# An antibody Fv against a CCA-adding enzyme C-terminal domain

Target, from a Chloroflexota CCA-adding enzyme C-terminal domain-containing protein: MKRLNPPAKLTRVVKDTARLKLHLPLLNNPSLKPSEIYYFLQEYAPLAIKANIIAEDEPMIRQHLELFFSKLRYVKPCLNGEELQRLGIPAGTKLGEILEILHKARLDGEVTTKDDEEKLAQRLKP

Starting Fv: VH: EVQLVQSGAEVKKPGESLRISCKGSGYIFTHYAISWVRQMPGKGLEWMGRILPIFNLTNYSPSFQGHVTLSADKSISTAYLQWSSLKASDTAIYYCARNLNMPSGTPDSWGQGTLVTVSS VL: DIQMTQSPSSLSASVGDRVTITCRASQSGISYFNWYQQKPGKAPKLLIYADDKLQSGVPSRFSGRLSGTDFTLTISSLQPEDFATYYCQQDDIFSGTFGQGTKVEIK

The site was mostly helical. The light chain (LC) faced a basic stretch bearing target Arg12, Lys15 and Arg19. The heavy chain (HC) covered a mixed surface including target Leu26, Glu36, Tyr39, Phe40 and Glu43, and reached Lys104. Binder residues are labelled HC or LC and numbered sequentially along each chain.

The structures and binding effects described here were computed, so they are plausible estimates rather than measurements. Each mutant was compared with the parent sequence, meaning the best design up to that point.

## The LC against the basic helix

The first mutant, LC Y32F, Y49V and A50P, was predicted to diminish binding. LC Tyr32 had hydrogen-bonded to target Asp16 and the LC Ala50 backbone to Arg12, while framework LC Tyr49 had no stable contact. The mutant could not be placed reliably. Phenylalanine lacks the hydroxyl and proline constrains the backbone, so either polar link may have suffered.

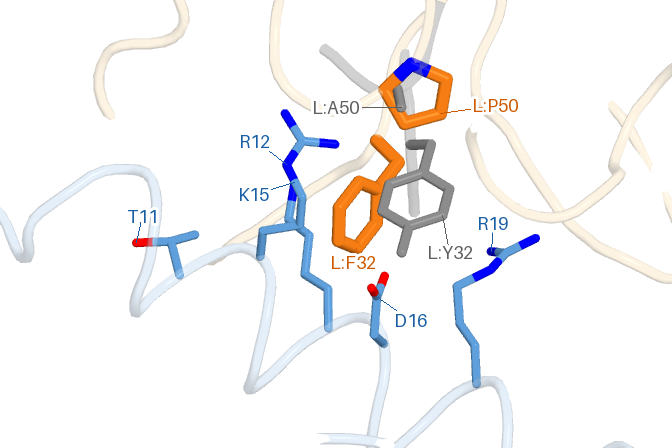
LC Y32F and A50P overlaid on the parent pose near Arg12, Lys15 and Asp16, with old side chains gray, new ones orange and target residues blue. The close-ups each come from a single predicted structure, whose polar contacts are dashed; some don't hold up in repeat predictions, and the text doesn't count them.

Predicted binding also diminished with LC Y49S and D52G, and the pose was again uncertain. Glycine could not keep the salt bridge from LC Asp52 to target Arg12. That was a plausible cause, although both mutants had also lost LC Tyr49, which might support the loops.

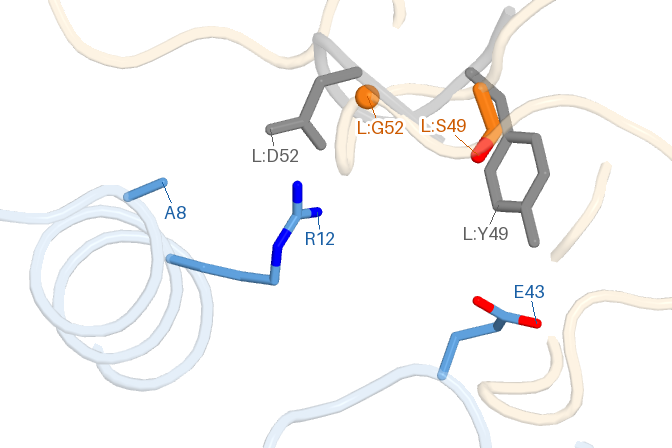
LC D52G and Y49S overlaid on the parent pose, with target Ala8, Arg12 and Glu43.

HC S104T with LC I30E was predicted to boost binding greatly. LC Ile30 had rested against target Ala18 and Arg19; glutamate kept the Ala18 contact and hydrogen-bonded to Arg19 through its backbone. A polar side chain probably suited these charged surroundings better. HC residue 104 lost a faint contact with Arg19, while elsewhere HC Ile28 traded target Tyr39 for Ile101, HC His31 bonded to Glu100 and HC Gln3 reached Thr93. Both edits entered the parent sequence.

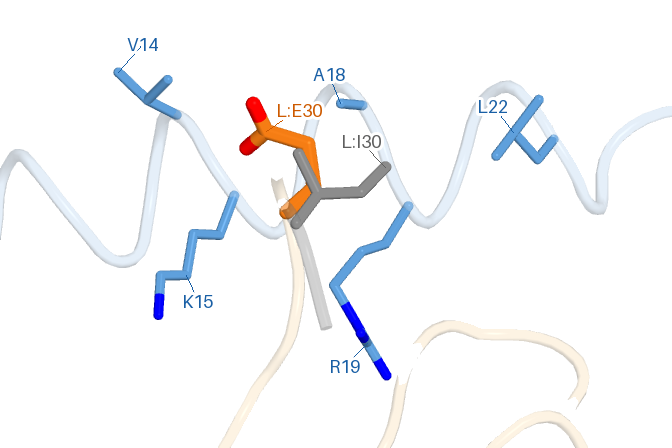
LC I30E beside target Lys15, Ala18 and Arg19.

## Both chains, from Arg19 to Glu97

Combining HC G26L with LC D91S sharply diminished predicted binding. HC Gly26 had shared a backbone hydrogen bond with target Glu97, and LC Asp91 had held Arg19 by a salt bridge and a backbone hydrogen bond. No dependable pose emerged. Serine removed the charge, and leucine may have disfavored a backbone shape open to glycine.

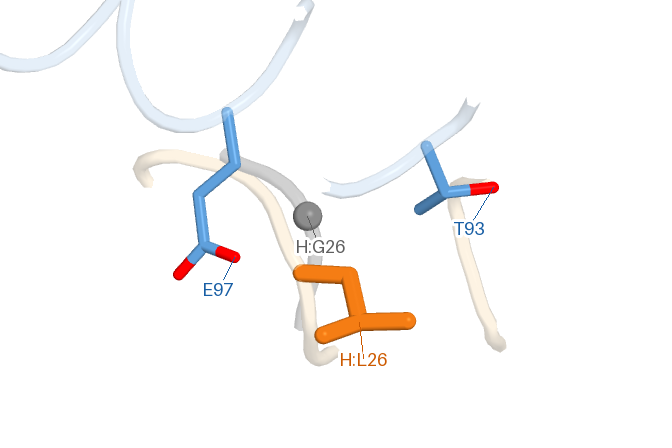
HC G26L near target Thr93 and Glu97.

HC M102K plus LC D91E was likewise predicted to diminish binding greatly, leaving the pose unresolved. HC Met102 had lain against target Tyr39 and Phe40, an aromatic patch probably ill-suited to lysine's charge. Glutamate kept the charge of LC Asp91, but its extra length may have misplaced the carboxylate.

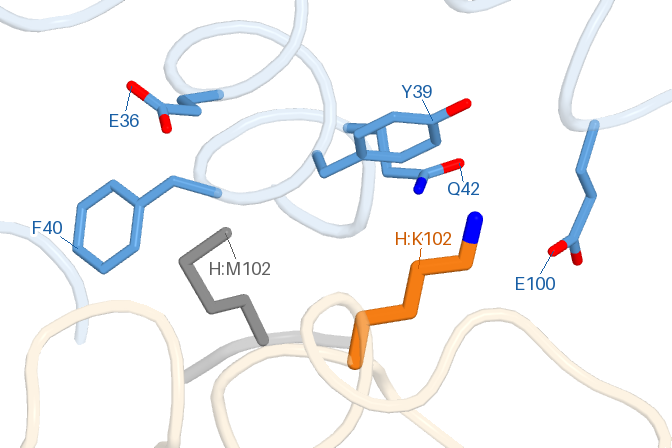
HC M102K among target Glu36, Tyr39 and Phe40.

With HC L57I and LC E30Q, predicted binding was essentially unchanged, and the parent sequence stayed. The isoleucine only grazed target Leu26, which leucine had contacted more fully. LC Gln30 preserved glutamate's contacts with Ala18 and Arg19, suggesting that a negative charge was not essential there.

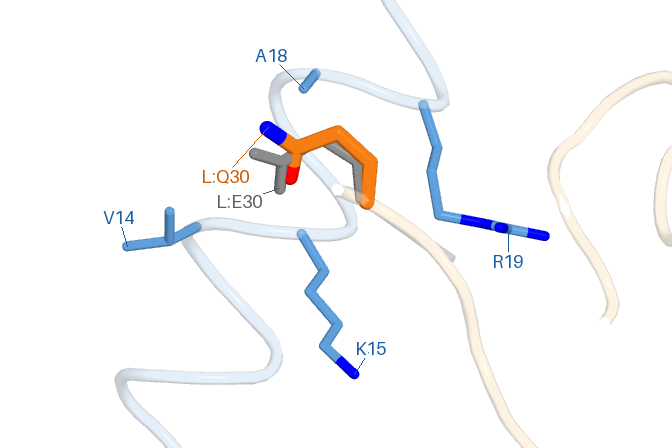
LC E30Q next to target Ala18 and Arg19.

A large predicted drop in binding followed HC N101G and LC E30L. HC Asn101 had leaned on target Glu43, and LC Glu30 on Ala18 and Arg19, but the mutant's placement was too uncertain to compare contacts. Glycine may have loosened CDR-H3, or leucine may have sat poorly beside the basic helix.

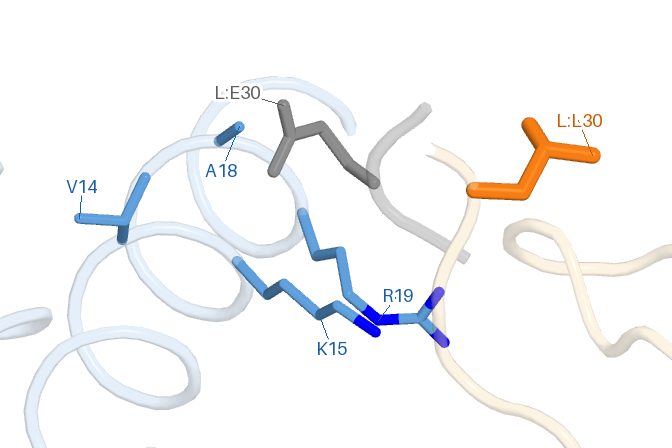
LC E30L overlaid on the parent pose by target Lys15, Ala18 and Arg19.

HC I54L together with LC I93V was predicted to boost binding, and both edits were carried forward. HC residue 54 still met target Glu36, and LC residue 93 still met Arg19, Leu22 and His23. These unchanged contacts did not explain the gain.

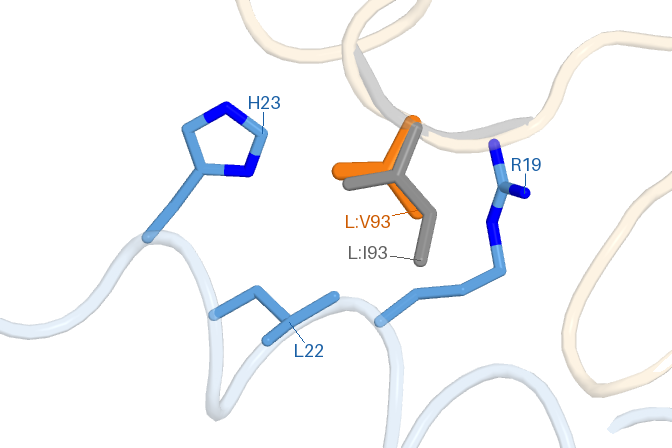
LC I93V facing target Arg19, Leu22 and His23.

## The first CDR loops and their neighbors

The mutant with HC Y27F, LC D51V and LC D91Q showed greatly diminished predicted binding. The Fv adopted another pose, without the salt bridges from LC Asp51 to target Lys15 and LC Asp91 to Arg19. HC residue 27 remained marginal, brushing Glu100. Serine, glutamate and glutamine at LC 91 had now each accompanied a large loss. This suggested a need for aspartate's charge and length together, though none was tested alone.

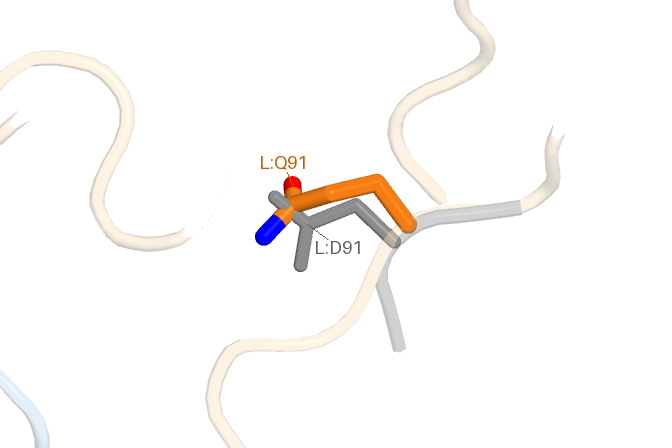
LC D91Q with the parent binder overlaid on the new pose, where no target residue is near enough to draw.

HC H31F, HC L54V and LC E30I were also predicted to diminish binding steeply. In a changed pose, HC Phe31 stayed against target Tyr39 and Glu100 but lacked histidine's Glu100 hydrogen bond and Lys104 contact. HC Val54 still met Glu36. LC Ile30 left Ala18 and Arg19 for Thr11 and Lys15, hinting again that a hydrophobic residue fitted poorly there.

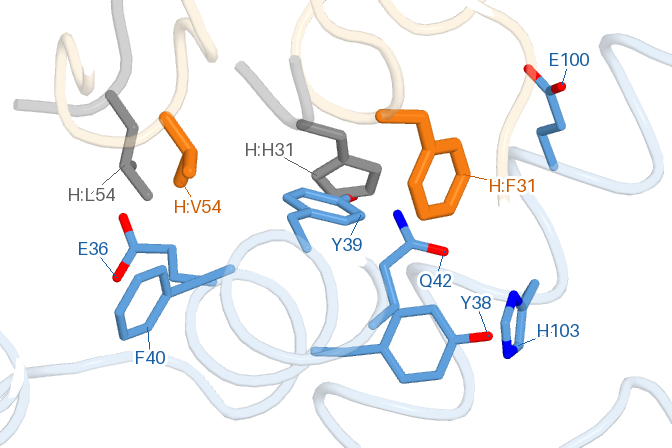
HC H31F and L54V near target Glu36, Tyr39 and Glu100.

Introducing HC Y27K and F55W diminished predicted binding. HC Phe55 had nestled among target Leu26, Leu32 and Phe40; tryptophan added a hydrogen bond to the Leu26 backbone but lost Leu32. HC Lys27 contacted Ile101, where tyrosine had skimmed Glu97 and Glu100. Although HC Tyr32 gained a bond to Glu100, HC Gly26 and Ile28 lost their backbone bonds to Glu97 and Glu100, and HC Ile28 left Ile101. The new contacts apparently did not compensate.

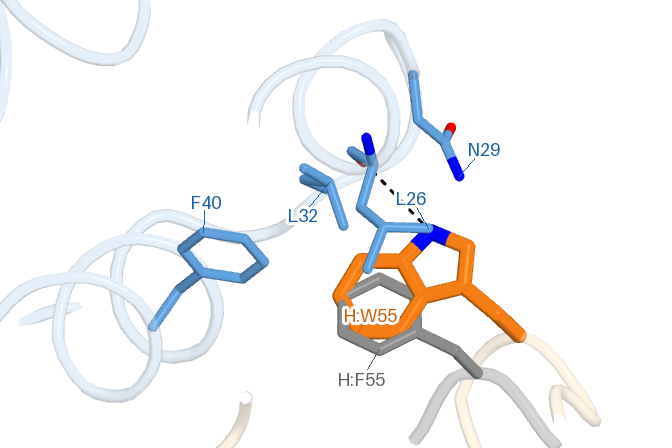
HC F55W with target Leu26, Leu32 and Phe40.

For LC E30L with Y32H, the prediction was greatly diminished binding. LC Leu30 retained glutamate's contacts, so any cost of leucine was not visible in them. LC His32 still met target Lys15 and Arg19 but lost Arg12 and the Asp16 hydrogen bond, perhaps being too short. HC contacts around Gly92, Thr93 and Glu97 also rearranged. Both replacements of LC Tyr32 had removed its hydroxyl, and both accompanied predicted losses.

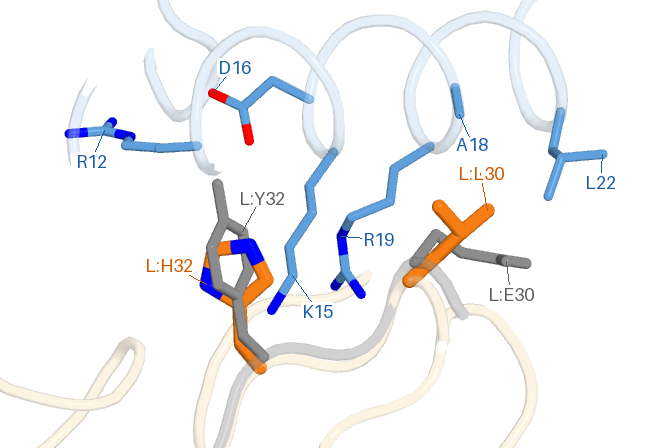
LC Y32H and E30L along target Arg12, Lys15, Asp16 and Arg19.

## The HC loops around Leu26 and Phe40

HC L57I paired with LC D92S left predicted binding about level and was not kept. Isoleucine again made only light contact with target Leu26, and LC residue 92 stayed at the fringe of Arg19. HC Arg50 lost its hydrogen bond to His23 without evident cost. Unlike its neighbor LC Asp91, LC Asp92 appeared dispensable.

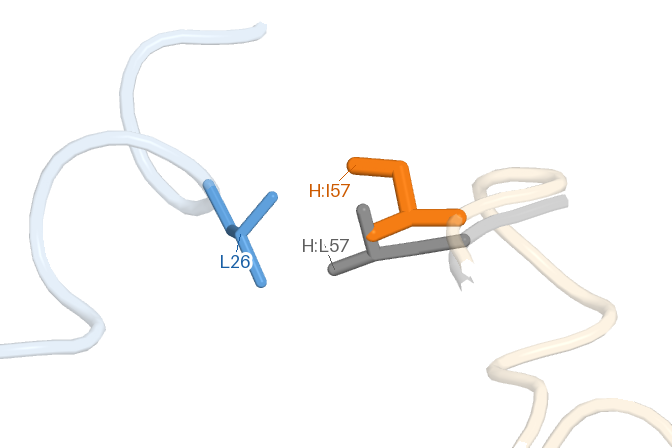
HC L57I beside target Leu26.

Together, HC H31F, L57Y and P103N were predicted to boost binding and gave the new parent sequence. HC Pro103 had rested on target His23, Phe40 and Tyr44. Asparagine stayed against His23 and Phe40 and hydrogen-bonded to the Phe40 backbone, to Tyr44 and, through its own backbone, to Glu43. The HC Met102 backbone also bonded to Glu43, and HC Tyr57 kept the Leu26 contact. HC Phe31 added Ser35 and lost the Glu100 bond, which HC Tyr32 now supplied. Contacts from HC Gln3 to Thr93, HC Gly26 to Glu97 and LC Val93 to His23 disappeared. H31F had earlier accompanied a large loss, so its value may have depended on the other edits.

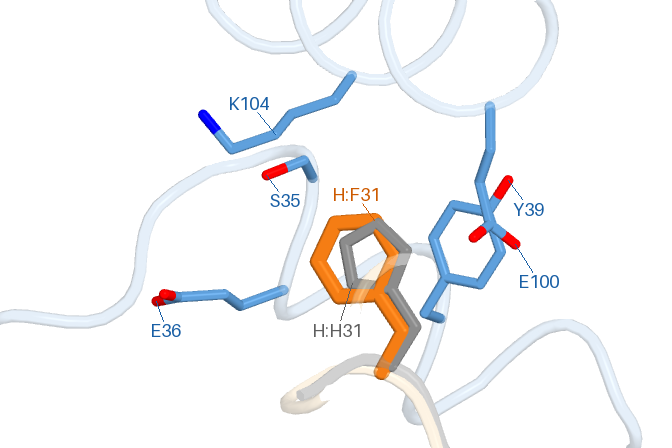
HC H31F among target Ser35, Tyr39, Glu100 and Lys104.

Predicted binding hardly moved with HC N101G and N103L, so neither was adopted. HC Leu103 contacted target His23, Phe40 and Tyr44 without asparagine's hydrogen bonds. HC Gly101 gained a backbone bond to Glu43 as HC Met102 and Thr104 lost theirs. Nonpolar contact could apparently stand in for the polar network. The tolerance of glycine here also pointed toward LC E30L in the earlier N101G mutant, although the parent sequence had since changed.

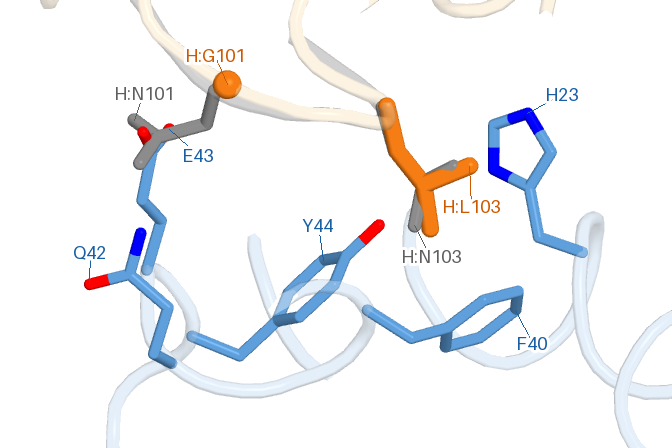
HC N103L and N101G by target His23, Phe40, Glu43 and Tyr44.

## The whole interface

The best design carried HC H31F, I54L, L57Y, P103N and S104T with LC I30E and I93V. It was predicted to boost binding greatly over the start, and its interface was modelled with confidence.

Its sequence: VH: EVQLVQSGAEVKKPGESLRISCKGSGYIFTFYAISWVRQMPGKGLEWMGRILPLFNYTNYSPSFQGHVTLSADKSISTAYLQWSSLKASDTAIYYCARNLNMNTGTPDSWGQGTLVTVSS VL: DIQMTQSPSSLSASVGDRVTITCRASQSGESYFNWYQQKPGKAPKLLIYADDKLQSGVPSRFSGRLSGTDFTLTISSLQPEDFATYYCQQDDVFSGTFGQGTKVEIK

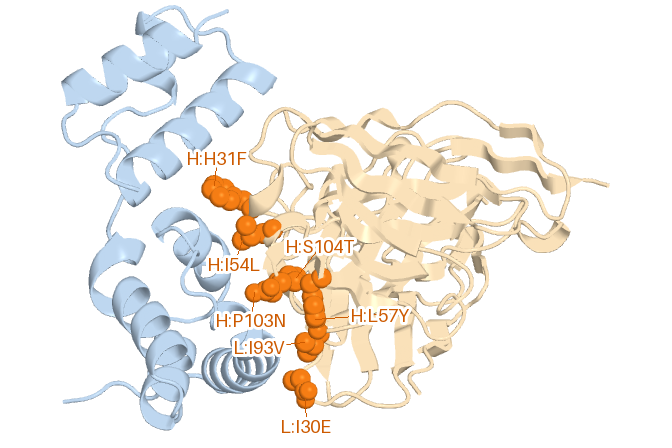
The final complex, with the target pale blue, the binder pale orange and side chains that differ from the start as orange spheres.

No edit was tested alone, so preferences at single positions were inferences. Along the basic helix, the predictions favored aspartates at LC 51, 52 and 91 opposite target Lys15, Arg12 and Arg19, tyrosine at LC 32 for Asp16, and glutamate or glutamine at LC 30.

On the HC side, they favored nonpolar contact: Phe55 and Met102 against the target's Leu26, Leu32, Tyr39 and Phe40, and Ile28 against Ile101 and Lys104. Hydrogen bonds from CDR-H3 to Glu43 and CDR-H1 to Glu100 bordered these contacts. HC 103 accepted asparagine or leucine, and HC 57 and LC 92 seemed tolerant.

The predictions argued against hydrophobic residues at LC 30, replacing LC Tyr32, neutralizing the salt-bridging aspartates or lengthening LC Asp91. More tentatively, they disfavored a positive charge at HC 102 and added bulk at HC 26 or 55.